The starting design is an antibody Fv, modelled against the ribosome maturation factor RimM from Petrotogaceae.

Target sequence: MNSLSNLLDNKISVAKIVNSHGVHGEVKIVPFTNVKDVITNLEEVLLYNTSTRNFFFSKVLQVKPLNKFFVLNLRGIKDMDEAKKMIGYEVFIDKKDLPSLNSEEYYWYEILDSEVYYEDGEYVGKVEEIIQTGANDVISIKNLEDDKEVLIPMTDHYIIELKKEDKSIIVKKIEWYENGTNQAD

Starting design: VH: QVQLVQSGAEVRKPGASVTVSCKTSGYTITSYPMVWVRQAPGQGLEWMGVIDRDDDQPYFAQKFKGRVTLTRDTSTSTVFMELSSLRSDDTAIYYCARRVNYIRPKRPKDNKEFWGQGTLVTVSS VL: DIVMTQSPLSLPVTPGEAASISCRSSQSRVSEFYIPNSDWYLQKPGQSPQLLIYLISKLATGVPHRFSGSGSGTEFTLKISRVEAEDVGVYYCMQVYEQQTFGQGTKVEIK

Here is the predicted structure of the unmutated complex.
Amino acid sequence: MNSLSNLLDNKISVAKIVNSHGVHGEVKIVPFTNVKDVITNLEEVLLYNTSTRNFFFSKVLQVKPLNKFFVLNLRGIKDMDEAKKMIGYEVFIDKKDLPSLNSEEYYWYEILDSEVYYEDGEYVGKVEEIIQTGANDVISIKNLEDDKEVLIPMTDHYIIELKKEDKSIIVKKIEWYENGTNQAD
Amino acid sequence: QVQLVQSGAEVRKPGASVTVSCKTSGYTITSYPMVWVRQAPGQGLEWMGVIDRDDDQPYFAQKFKGRVTLTRDTSTSTVFMELSSLRSDDTAIYYCARRVNYIRPKRPKDNKEFWGQGTLVTVSS
Amino acid sequence: DIVMTQSPLSLPVTPGEAASISCRSSQSRVSEFYIPNSDWYLQKPGQSPQLLIYLISKLATGVPHRFSGSGSGTEFTLKISRVEAEDVGVYYCMQVYEQQTFGQGTKVEIK
Repeated sequence: MNSLSNLLDNKISVAKIVNSHGVHGEVKIVPFTNVKDVITNLEEVLLYNTSTRNFFFSKVLQVKPLNKFFVLNLRGIKDMDEAKKMIGYEVFIDKKDLPSLNSEEYYWYEILDSEVYYEDGEYVGKVEEIIQTGANDVISIKNLEDDKEVLIPMTDHYIIELKKEDKSIIVKKIEWYENGTNQAD
Repeated sequence: QVQLVQSGAEVRKPGASVTVSCKTSGYTITSYPMVWVRQAPGQGLEWMGVIDRDDDQPYFAQKFKGRVTLTRDTSTSTVFMELSSLRSDDTAIYYCARRVNYIRPKRPKDNKEFWGQGTLVTVSS
Repeated sequence: DIVMTQSPLSLPVTPGEAASISCRSSQSRVSEFYIPNSDWYLQKPGQSPQLLIYLISKLATGVPHRFSGSGSGTEFTLKISRVEAEDVGVYYCMQVYEQQTFGQGTKVEIK
């Protein structure tokens, strides 16, 4: 084993394990991309839990779609008790193994931590979270100076420009729920 | 400037429960995991558990499963650790700590672990 | 249950001297899937613990480069190339391998 601190170099997280599935060791994952081929083509994976710092090296033996989730059969996970221990691990692959994307596709790592601005140049904040809704991803943007949160759907209507190389996003101003505030009629 | 400020000392009888709070400032509480560690008088450190940054998933040391609950209130930027069915050997200083968040390339430069000041919990009859 | 054994338990040093602390797990077998790793912590007198090293060898932010970590499997080592007066305190290893287990601590003092 080479340096452990380098295991994550040039890798990205493409999914998180959120539950066990069935009694034979399968796991349910939430993908961190709208590119399904990334998930369906998984082979060797490094699993890492940032909360516990545990690493698990495995191979994906089978992938099955399940609504907004996927179900994985992972080498070394044989029953439900072992599958439950994997909850919270994220699935890492080498960046070189990612398919090229068209201009409307993105990986979550390209969006997370991006600086967000309105069309007029006003700073909104930094993307802290991506929320899957089943239809479109929603980005949660926080400004640490005022601790406000803004939610923007990742749609052509609201995303004016996505500058992946610069880690910046230009969005349309939207009157959105902040801290439970309703939009006006 | 990141700060973690814990609630004050507690005294409890065996069989009771205690809740220790850890109020944070200077960062977004959902961006980092929060770990809990305790230290009995004159003893070393003991890892208790951690609450995940993005979905409140807790992980507990086997010794504490069934007795410890970790919760988070984002509106007050506070994490709570509840320990139930207290025993005299639960007397300890309880610490919260913001864990470093190193799993993705291009993470922010702030890769420092911050600790609360500790909360003494005394369990005696 | 996993036991982490630190050696030495007490380490008096002269300022400018190198120091080395080892940590050994009672684990007899290493999984072909789980990859063991370690953290190192310093607790200065009267203070909360502080993280020095994580993922075996990665320095936490603000930790001087005189600290280094190494190891694999069931053995981990912390080294201080030139001990300074501010380095006194109790050093704890923690193995991460399915569960998190602290060693018993090594007290470092200036002679």

Numbering runs sequentially along each chain, and residues marked heavy or light are the binder's. The Fv closes around the target's Y48 to F57 stretch. Heavy CDR-H2 meets target S51 and forms salt bridges with target K16 and E90, while light CDR-L1 pairs backbone to backbone with target F55 and F57. Between them, target R53 sits among side chains from both chains.

Every structure and effect we discuss is a model's prediction, plausible but untested by experiment. Each variant is compared with the template, the best design so far.

## Light V96->F

Relative to the template, light V96->F seems to strongly disfavor complex formation. The valine rests against target R53 and N54, and with phenylalanine the model finds no reliable pose. The ring is probably too big for this spot.

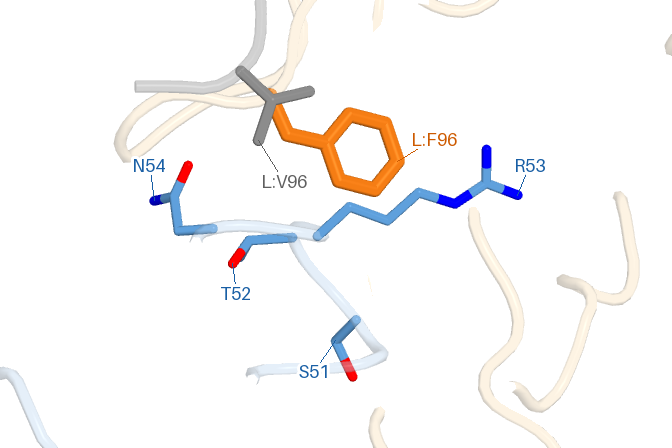
Light V96->F near target S51, T52, R53 and N54, with the old side chain gray, the new one orange and target residues blue. The close-ups each come from a single predicted structure, whose polar contacts are dashed; the discussion ignores those that don't recur across predictions.

## Light Y54->Q

Here light Y54->Q lowers predicted binding. This framework tyrosine lies against target R53, and an aromatic face is a good partner for arginine. Glutamine offers no such face, which may be why the pose becomes uncertain.

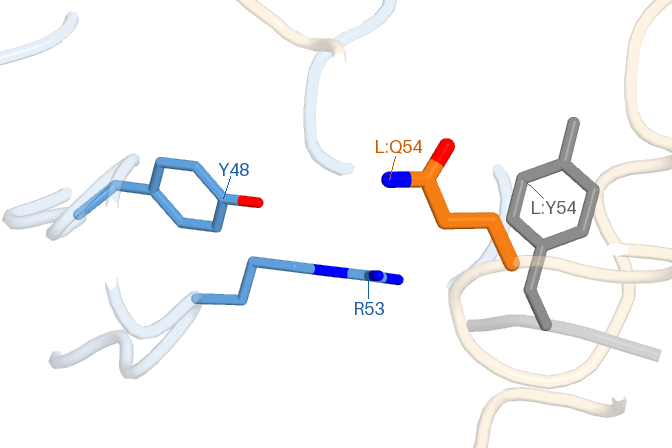
Light Y54->Q with target Y48 and R53.

## Heavy R99->K

The heavy R99->K variant gains predicted affinity and becomes the template. The arginine hydrogen-bonds to the target S51 backbone, but also presses its positive charge against target R53. Lysine gives up the bond and the packing, though the like charge stays close.

Heavy Y102 now touches and hydrogen-bonds to target R53, perhaps because there is more room. That seems to outweigh losing the light Y54 contact and the salt bridges from heavy R104 to target E90 and heavy E113 to target R53.

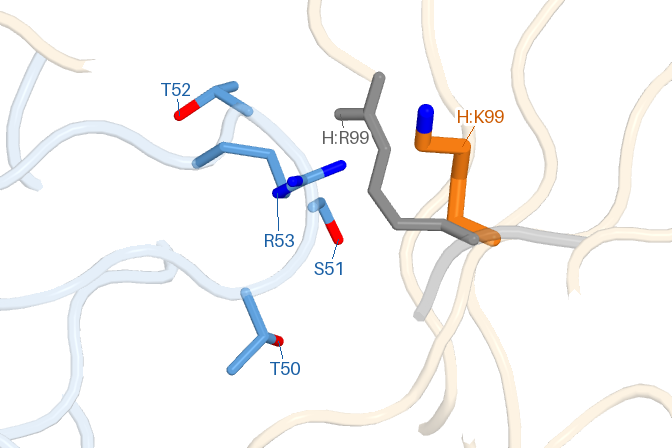
Heavy R99->K with target T50, S51, T52 and R53.

## Light N37->S

The modelled interaction of the light N37->S variant is much weaker than the template's. The asparagine touches target L4 and F55 and hydrogen-bonds to the target R53 backbone. Serine is probably too short to do the same, and no dependable pose emerges.

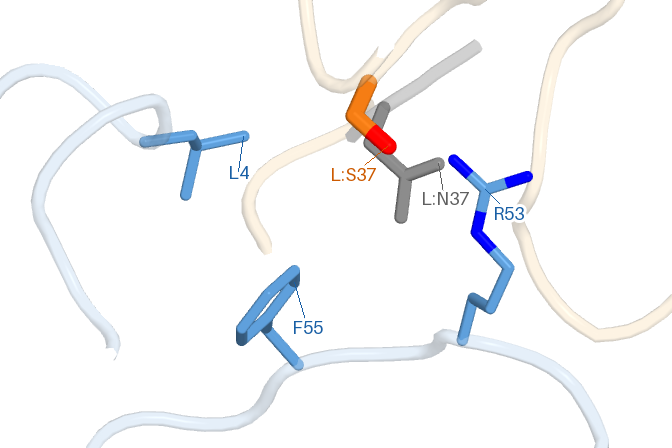
Light N37->S with target L4, R53 and F55.

## Heavy K106->N / light V96->T

Together, heavy K106->N / light V96->T seem to sharply disfavor the complex, leaving its pose unresolved. The lysine lies against target D113, and asparagine removes its length and charge. Threonine keeps valine's shape but brings a hydroxyl to the contact with target R53 and N54. Either edit could be responsible.

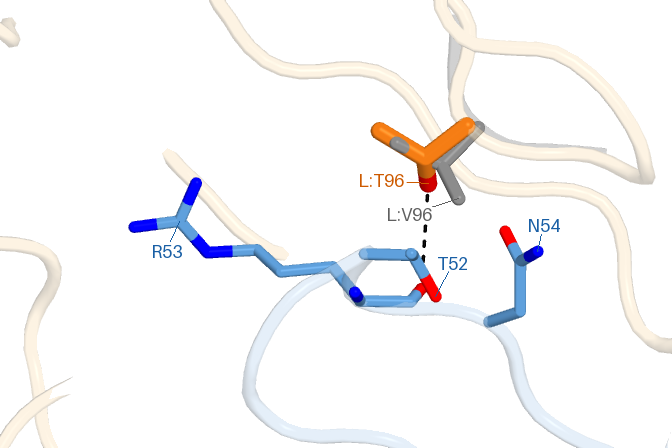
Light V96->T with target T52, R53 and N54.

## Heavy K99->L / light Y34->Q

Here heavy K99->L / light Y34->Q raises predicted binding, and we carry both edits forward. Leucine only grazes target T50, S51 and R53, but it removes the positive charge beside that arginine. Glutamine keeps tyrosine's contact with target F56 and adds hydrogen bonds to target N54 and the F55 backbone.

Both changes make chemical sense, and we cannot divide the credit. The gain comes despite heavy I103 leaving target T50 and light E32 losing a salt bridge to target R75.

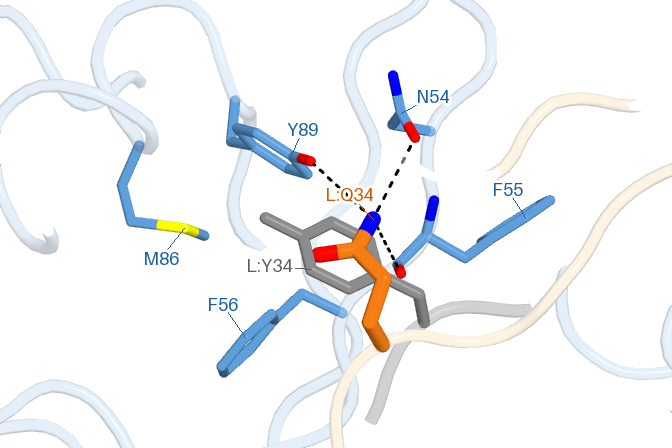
Light Y34->Q with target N54, F55, F56, M86 and Y89.

## Heavy P105->L

The heavy P105->L variant loses predicted affinity. The proline has no lasting target contact, whereas leucine reaches target I12 and T33. But heavy D54 now approaches the like-charged target E90, and light Q34 loses its bond to target N54. Proline may hold CDR-H3 in a shape that suits the wider interface.

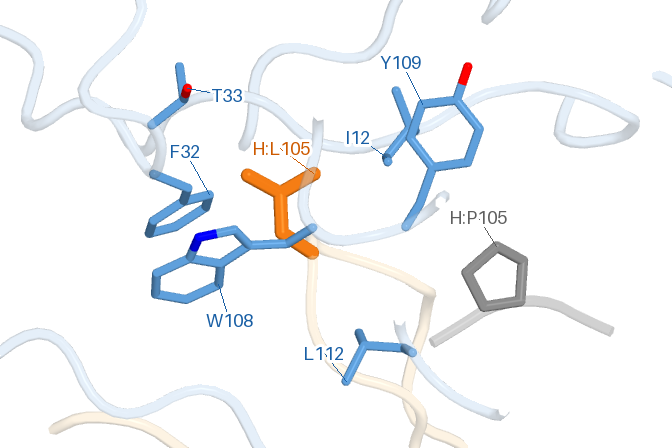
Heavy P105->L with target I12, F32, T33, W108, Y109 and L112, the old binder laid onto the new pose.

## Heavy E113->Y

The interaction made by the heavy E113->Y variant is predicted to lose much of its strength. In the current template, the glutamate again forms a salt bridge with target R53. Tyrosine is bulkier and uncharged, and the model cannot settle on a pose, plausibly for want of that charge.

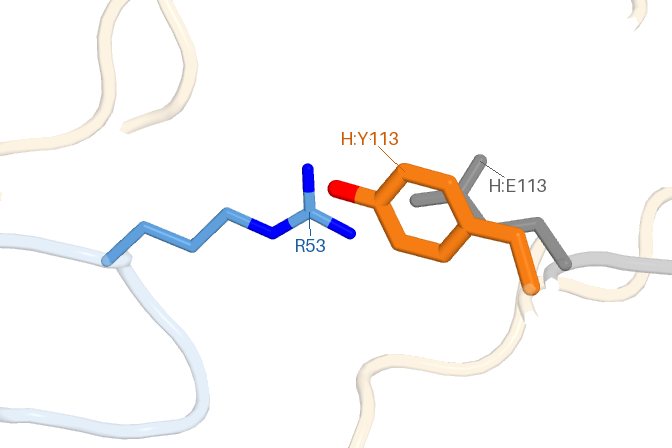
Heavy E113->Y with target R53, the variant laid onto the earlier design's pose.

## Light D39->I

Against the template, light D39->I appears to disfavor complex formation heavily. Aspartate supplies another salt bridge to target R53, while isoleucine merely touches it. The light chain picks up hydrogen bonds to target R53 and N54, but heavy Y59 loses target N49, S51 and T52. Those new bonds apparently cannot replace an acidic partner.

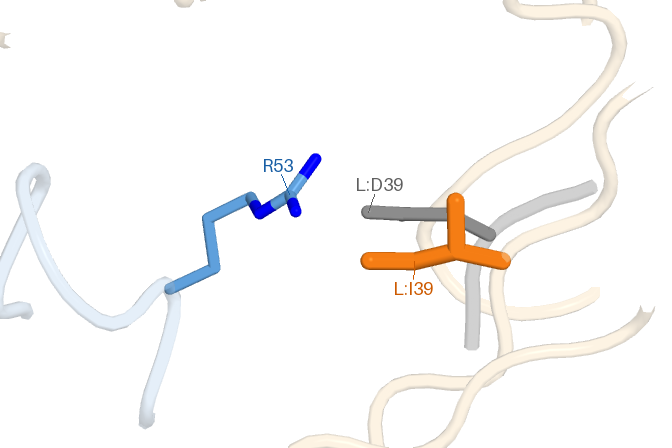
Light D39->I with target R53.

## Heavy D55->W / light I56->V

Here heavy D55->W / light I56->V keeps predicted binding about steady, so the template stays. Heavy D55 no longer holds a consistent target contact, and tryptophan makes none either. Valine, like isoleucine, rests on target L4, so the pair changes little at the interface.

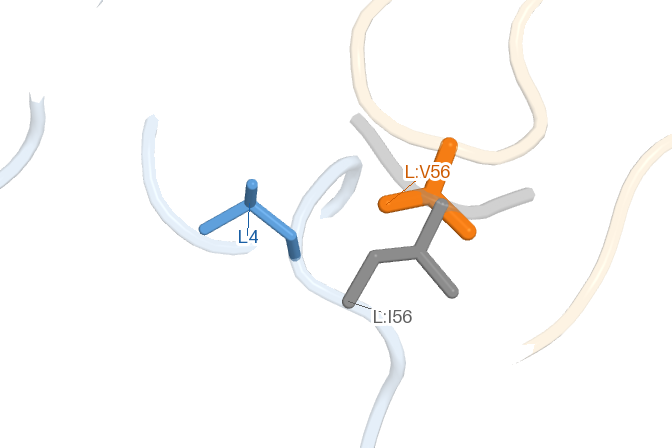
Light I56->V with target L4.

## Heavy I103->N

The heavy I103->N variant is expected to lose affinity. The isoleucine has no stable contact in this template, and asparagine just brushes target I12, S13, E90 and F92. A polar group may suit this partly hydrophobic patch poorly, but the contacts explain little.

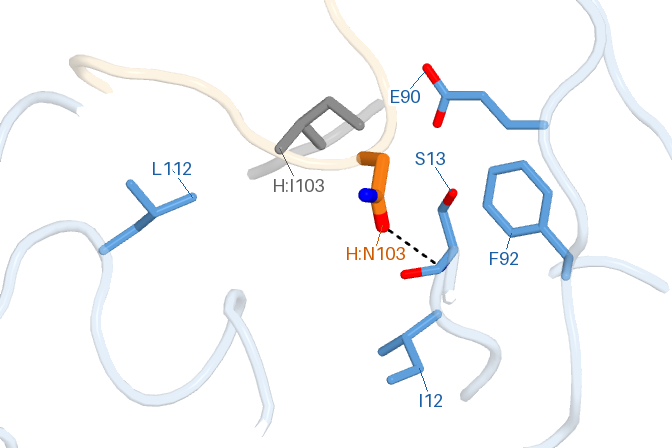
Heavy I103->N with target I12, S13, E90, F92 and L112.

## Heavy Y102->L / light Q99->D

The modelled interaction of the heavy Y102->L / light Q99->D variant falls far below the template's. Leucine still meets target Y48, though without tyrosine's ring or hydroxyl. Light position 99 has no regular target contact before or after. The lost aromatic pairing is one suspect, but we cannot separate it from the added charge.

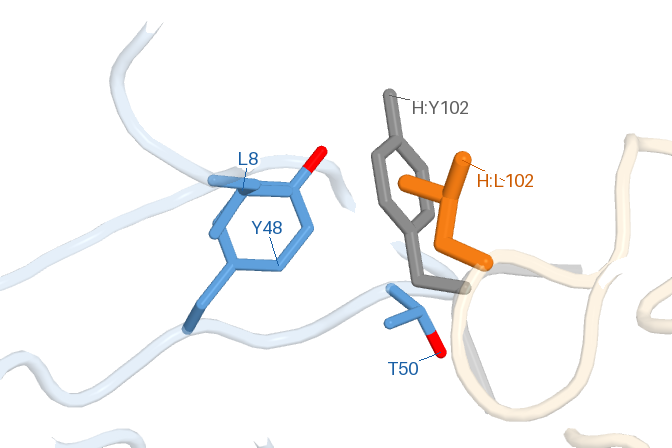
Heavy Y102->L with target L8, Y48 and T50, the old binder laid onto the new pose.

## Heavy Y102->W

Relative to the template, heavy Y102->W seems to greatly disfavor the complex. Tryptophan leaves target Y48 for target L8, and a new contact between heavy R104 and target F32 suggests that the loop shifts. Being aromatic is apparently not enough here, and tyrosine's particular size and shape may matter.

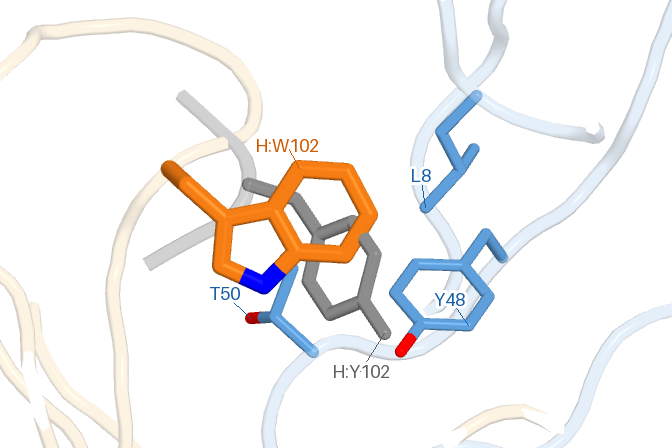
Heavy Y102->W with target L8, Y48 and T50.

## Heavy D52->E / light V96->T

Here heavy D52->E / light V96->T lowers predicted binding steeply, with no trustworthy pose. The aspartate forms a salt bridge with target K16 and hydrogen-bonds to target S51, a geometry that a longer side chain could upset. Threonine again adds polarity beside target R53 and N54. Both pairs containing it fare badly, but we never see it alone.

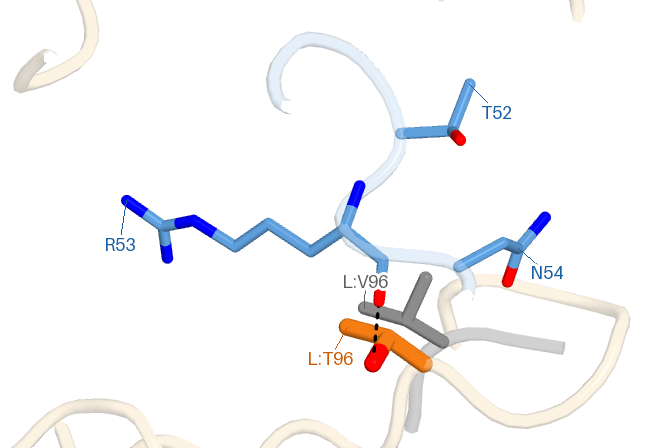
Light V96->T with target T52, R53 and N54.

## Heavy P33->E

The heavy P33->E variant loses a great deal of predicted affinity. Proline sits against target S51. Glutamate keeps that contact and adds a hydrogen bond to target T50, yet light I35 loses target F57 and light V96 loses target N54. A longer, charged side chain may push the whole Fv out of position.

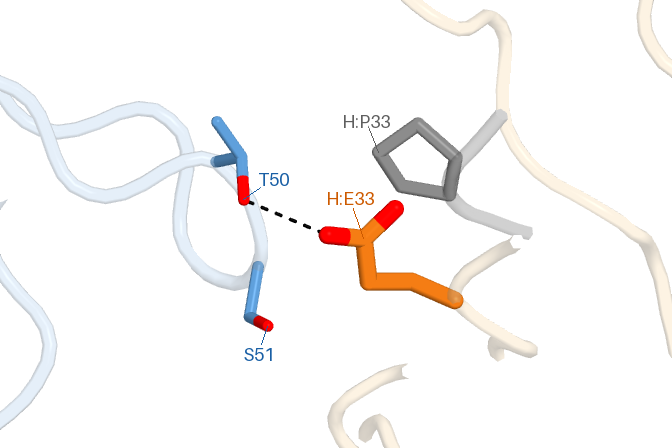
Heavy P33->E with target T50 and S51.

## Heavy E113->I

The interaction made by the heavy E113->I variant weakens greatly in the model. The salt bridge to target R53 disappears, and isoleucine finds no steady contact. Light N37 also leaves target L4, and heavy D54 nears target E90. Two different uncharged replacements now suggest that the acid matters.

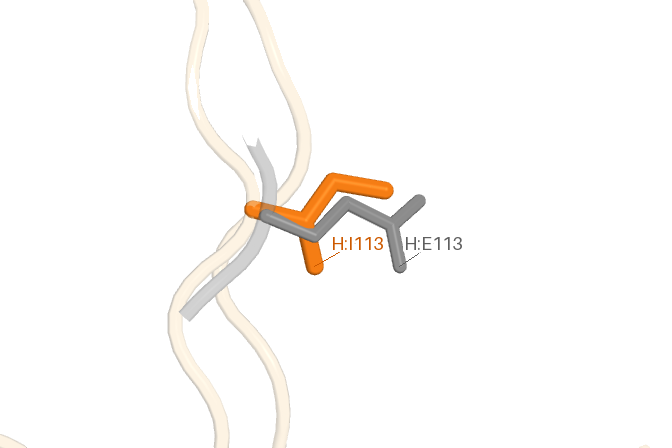
Heavy E113->I, the old binder laid onto the new pose, with no target residue close enough to draw.

## Heavy P108->K

Relative to the template, heavy P108->K seems to favor complex formation, and we keep it. Neither residue makes a persistent target contact, and heavy Y59 loses its bond to the target I87 backbone, so the contacts do not explain the gain. A change in loop shape, or attraction to acidic target residues nearby, is possible.

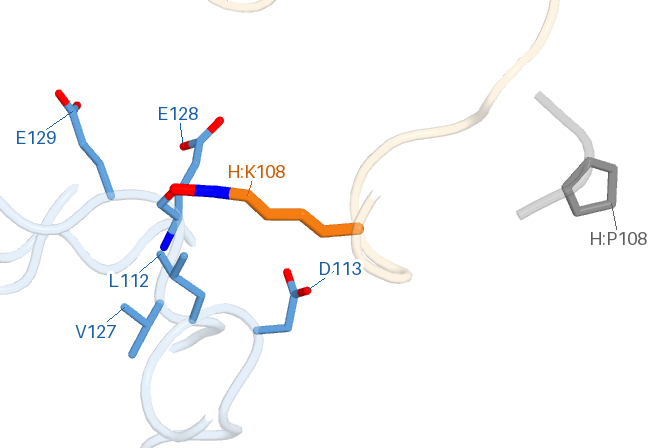
Heavy P108->K with target L112, D113, V127, E128 and E129, the old binder laid onto the new pose.

## The overall best

The best design carries heavy R99->L / heavy P108->K / light Y34->Q. It is predicted to bind far better than the start, with a confidently modelled interface.

Final design: VH: QVQLVQSGAEVRKPGASVTVSCKTSGYTITSYPMVWVRQAPGQGLEWMGVIDRDDDQPYFAQKFKGRVTLTRDTSTSTVFMELSSLRSDDTAIYYCARLVNYIRPKRKKDNKEFWGQGTLVTVSS VL: DIVMTQSPLSLPVTPGEAASISCRSSQSRVSEFQIPNSDWYLQKPGQSPQLLIYLISKLATGVPHRFSGSGSGTEFTLKISRVEAEDVGVYYCMQVYEQQTFGQGTKVEIK

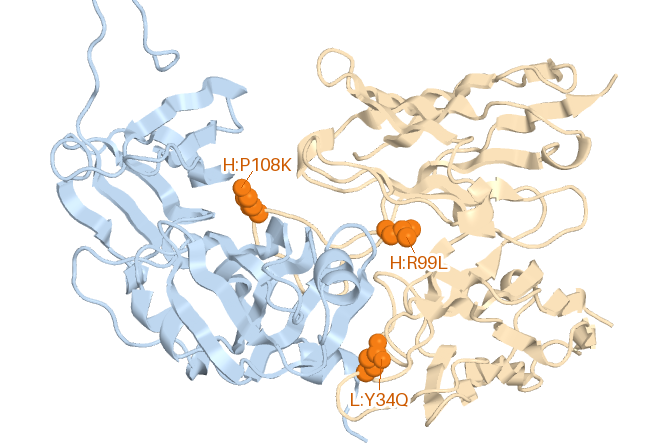
The final complex, target pale blue and binder pale orange, with side chains that differ from the start as orange spheres.

## What this target wants

The predictions center on target R53. They favor acids at light 39 and heavy 113, although only the light D39 salt bridge appears in the final model. They also favor tyrosine at light 54, and the best design has neutral leucine at heavy 99, where the start had a competing positive charge.

Around that center, they favor compact residues: heavy P33 against target S51, and light V96 against target R53 and N54. Light 37 prefers asparagine to serine, and heavy 102 prefers tyrosine, lying on target Y48, to tryptophan. In the final model, heavy R53 and D54 pair with target E90 and K16, while light F33, I35 and L55 and heavy I103 cover the target's hydrophobic surface. Light Q34 rests on target F56, though its benefit is never isolated.

Within CDR-H3, the predictions favor keeping isoleucine at 103 and proline at 105, with lysine at 108. They argue against removing the acids near target R53, crowding the compact positions, or accepting one new contact at the expense of established ones.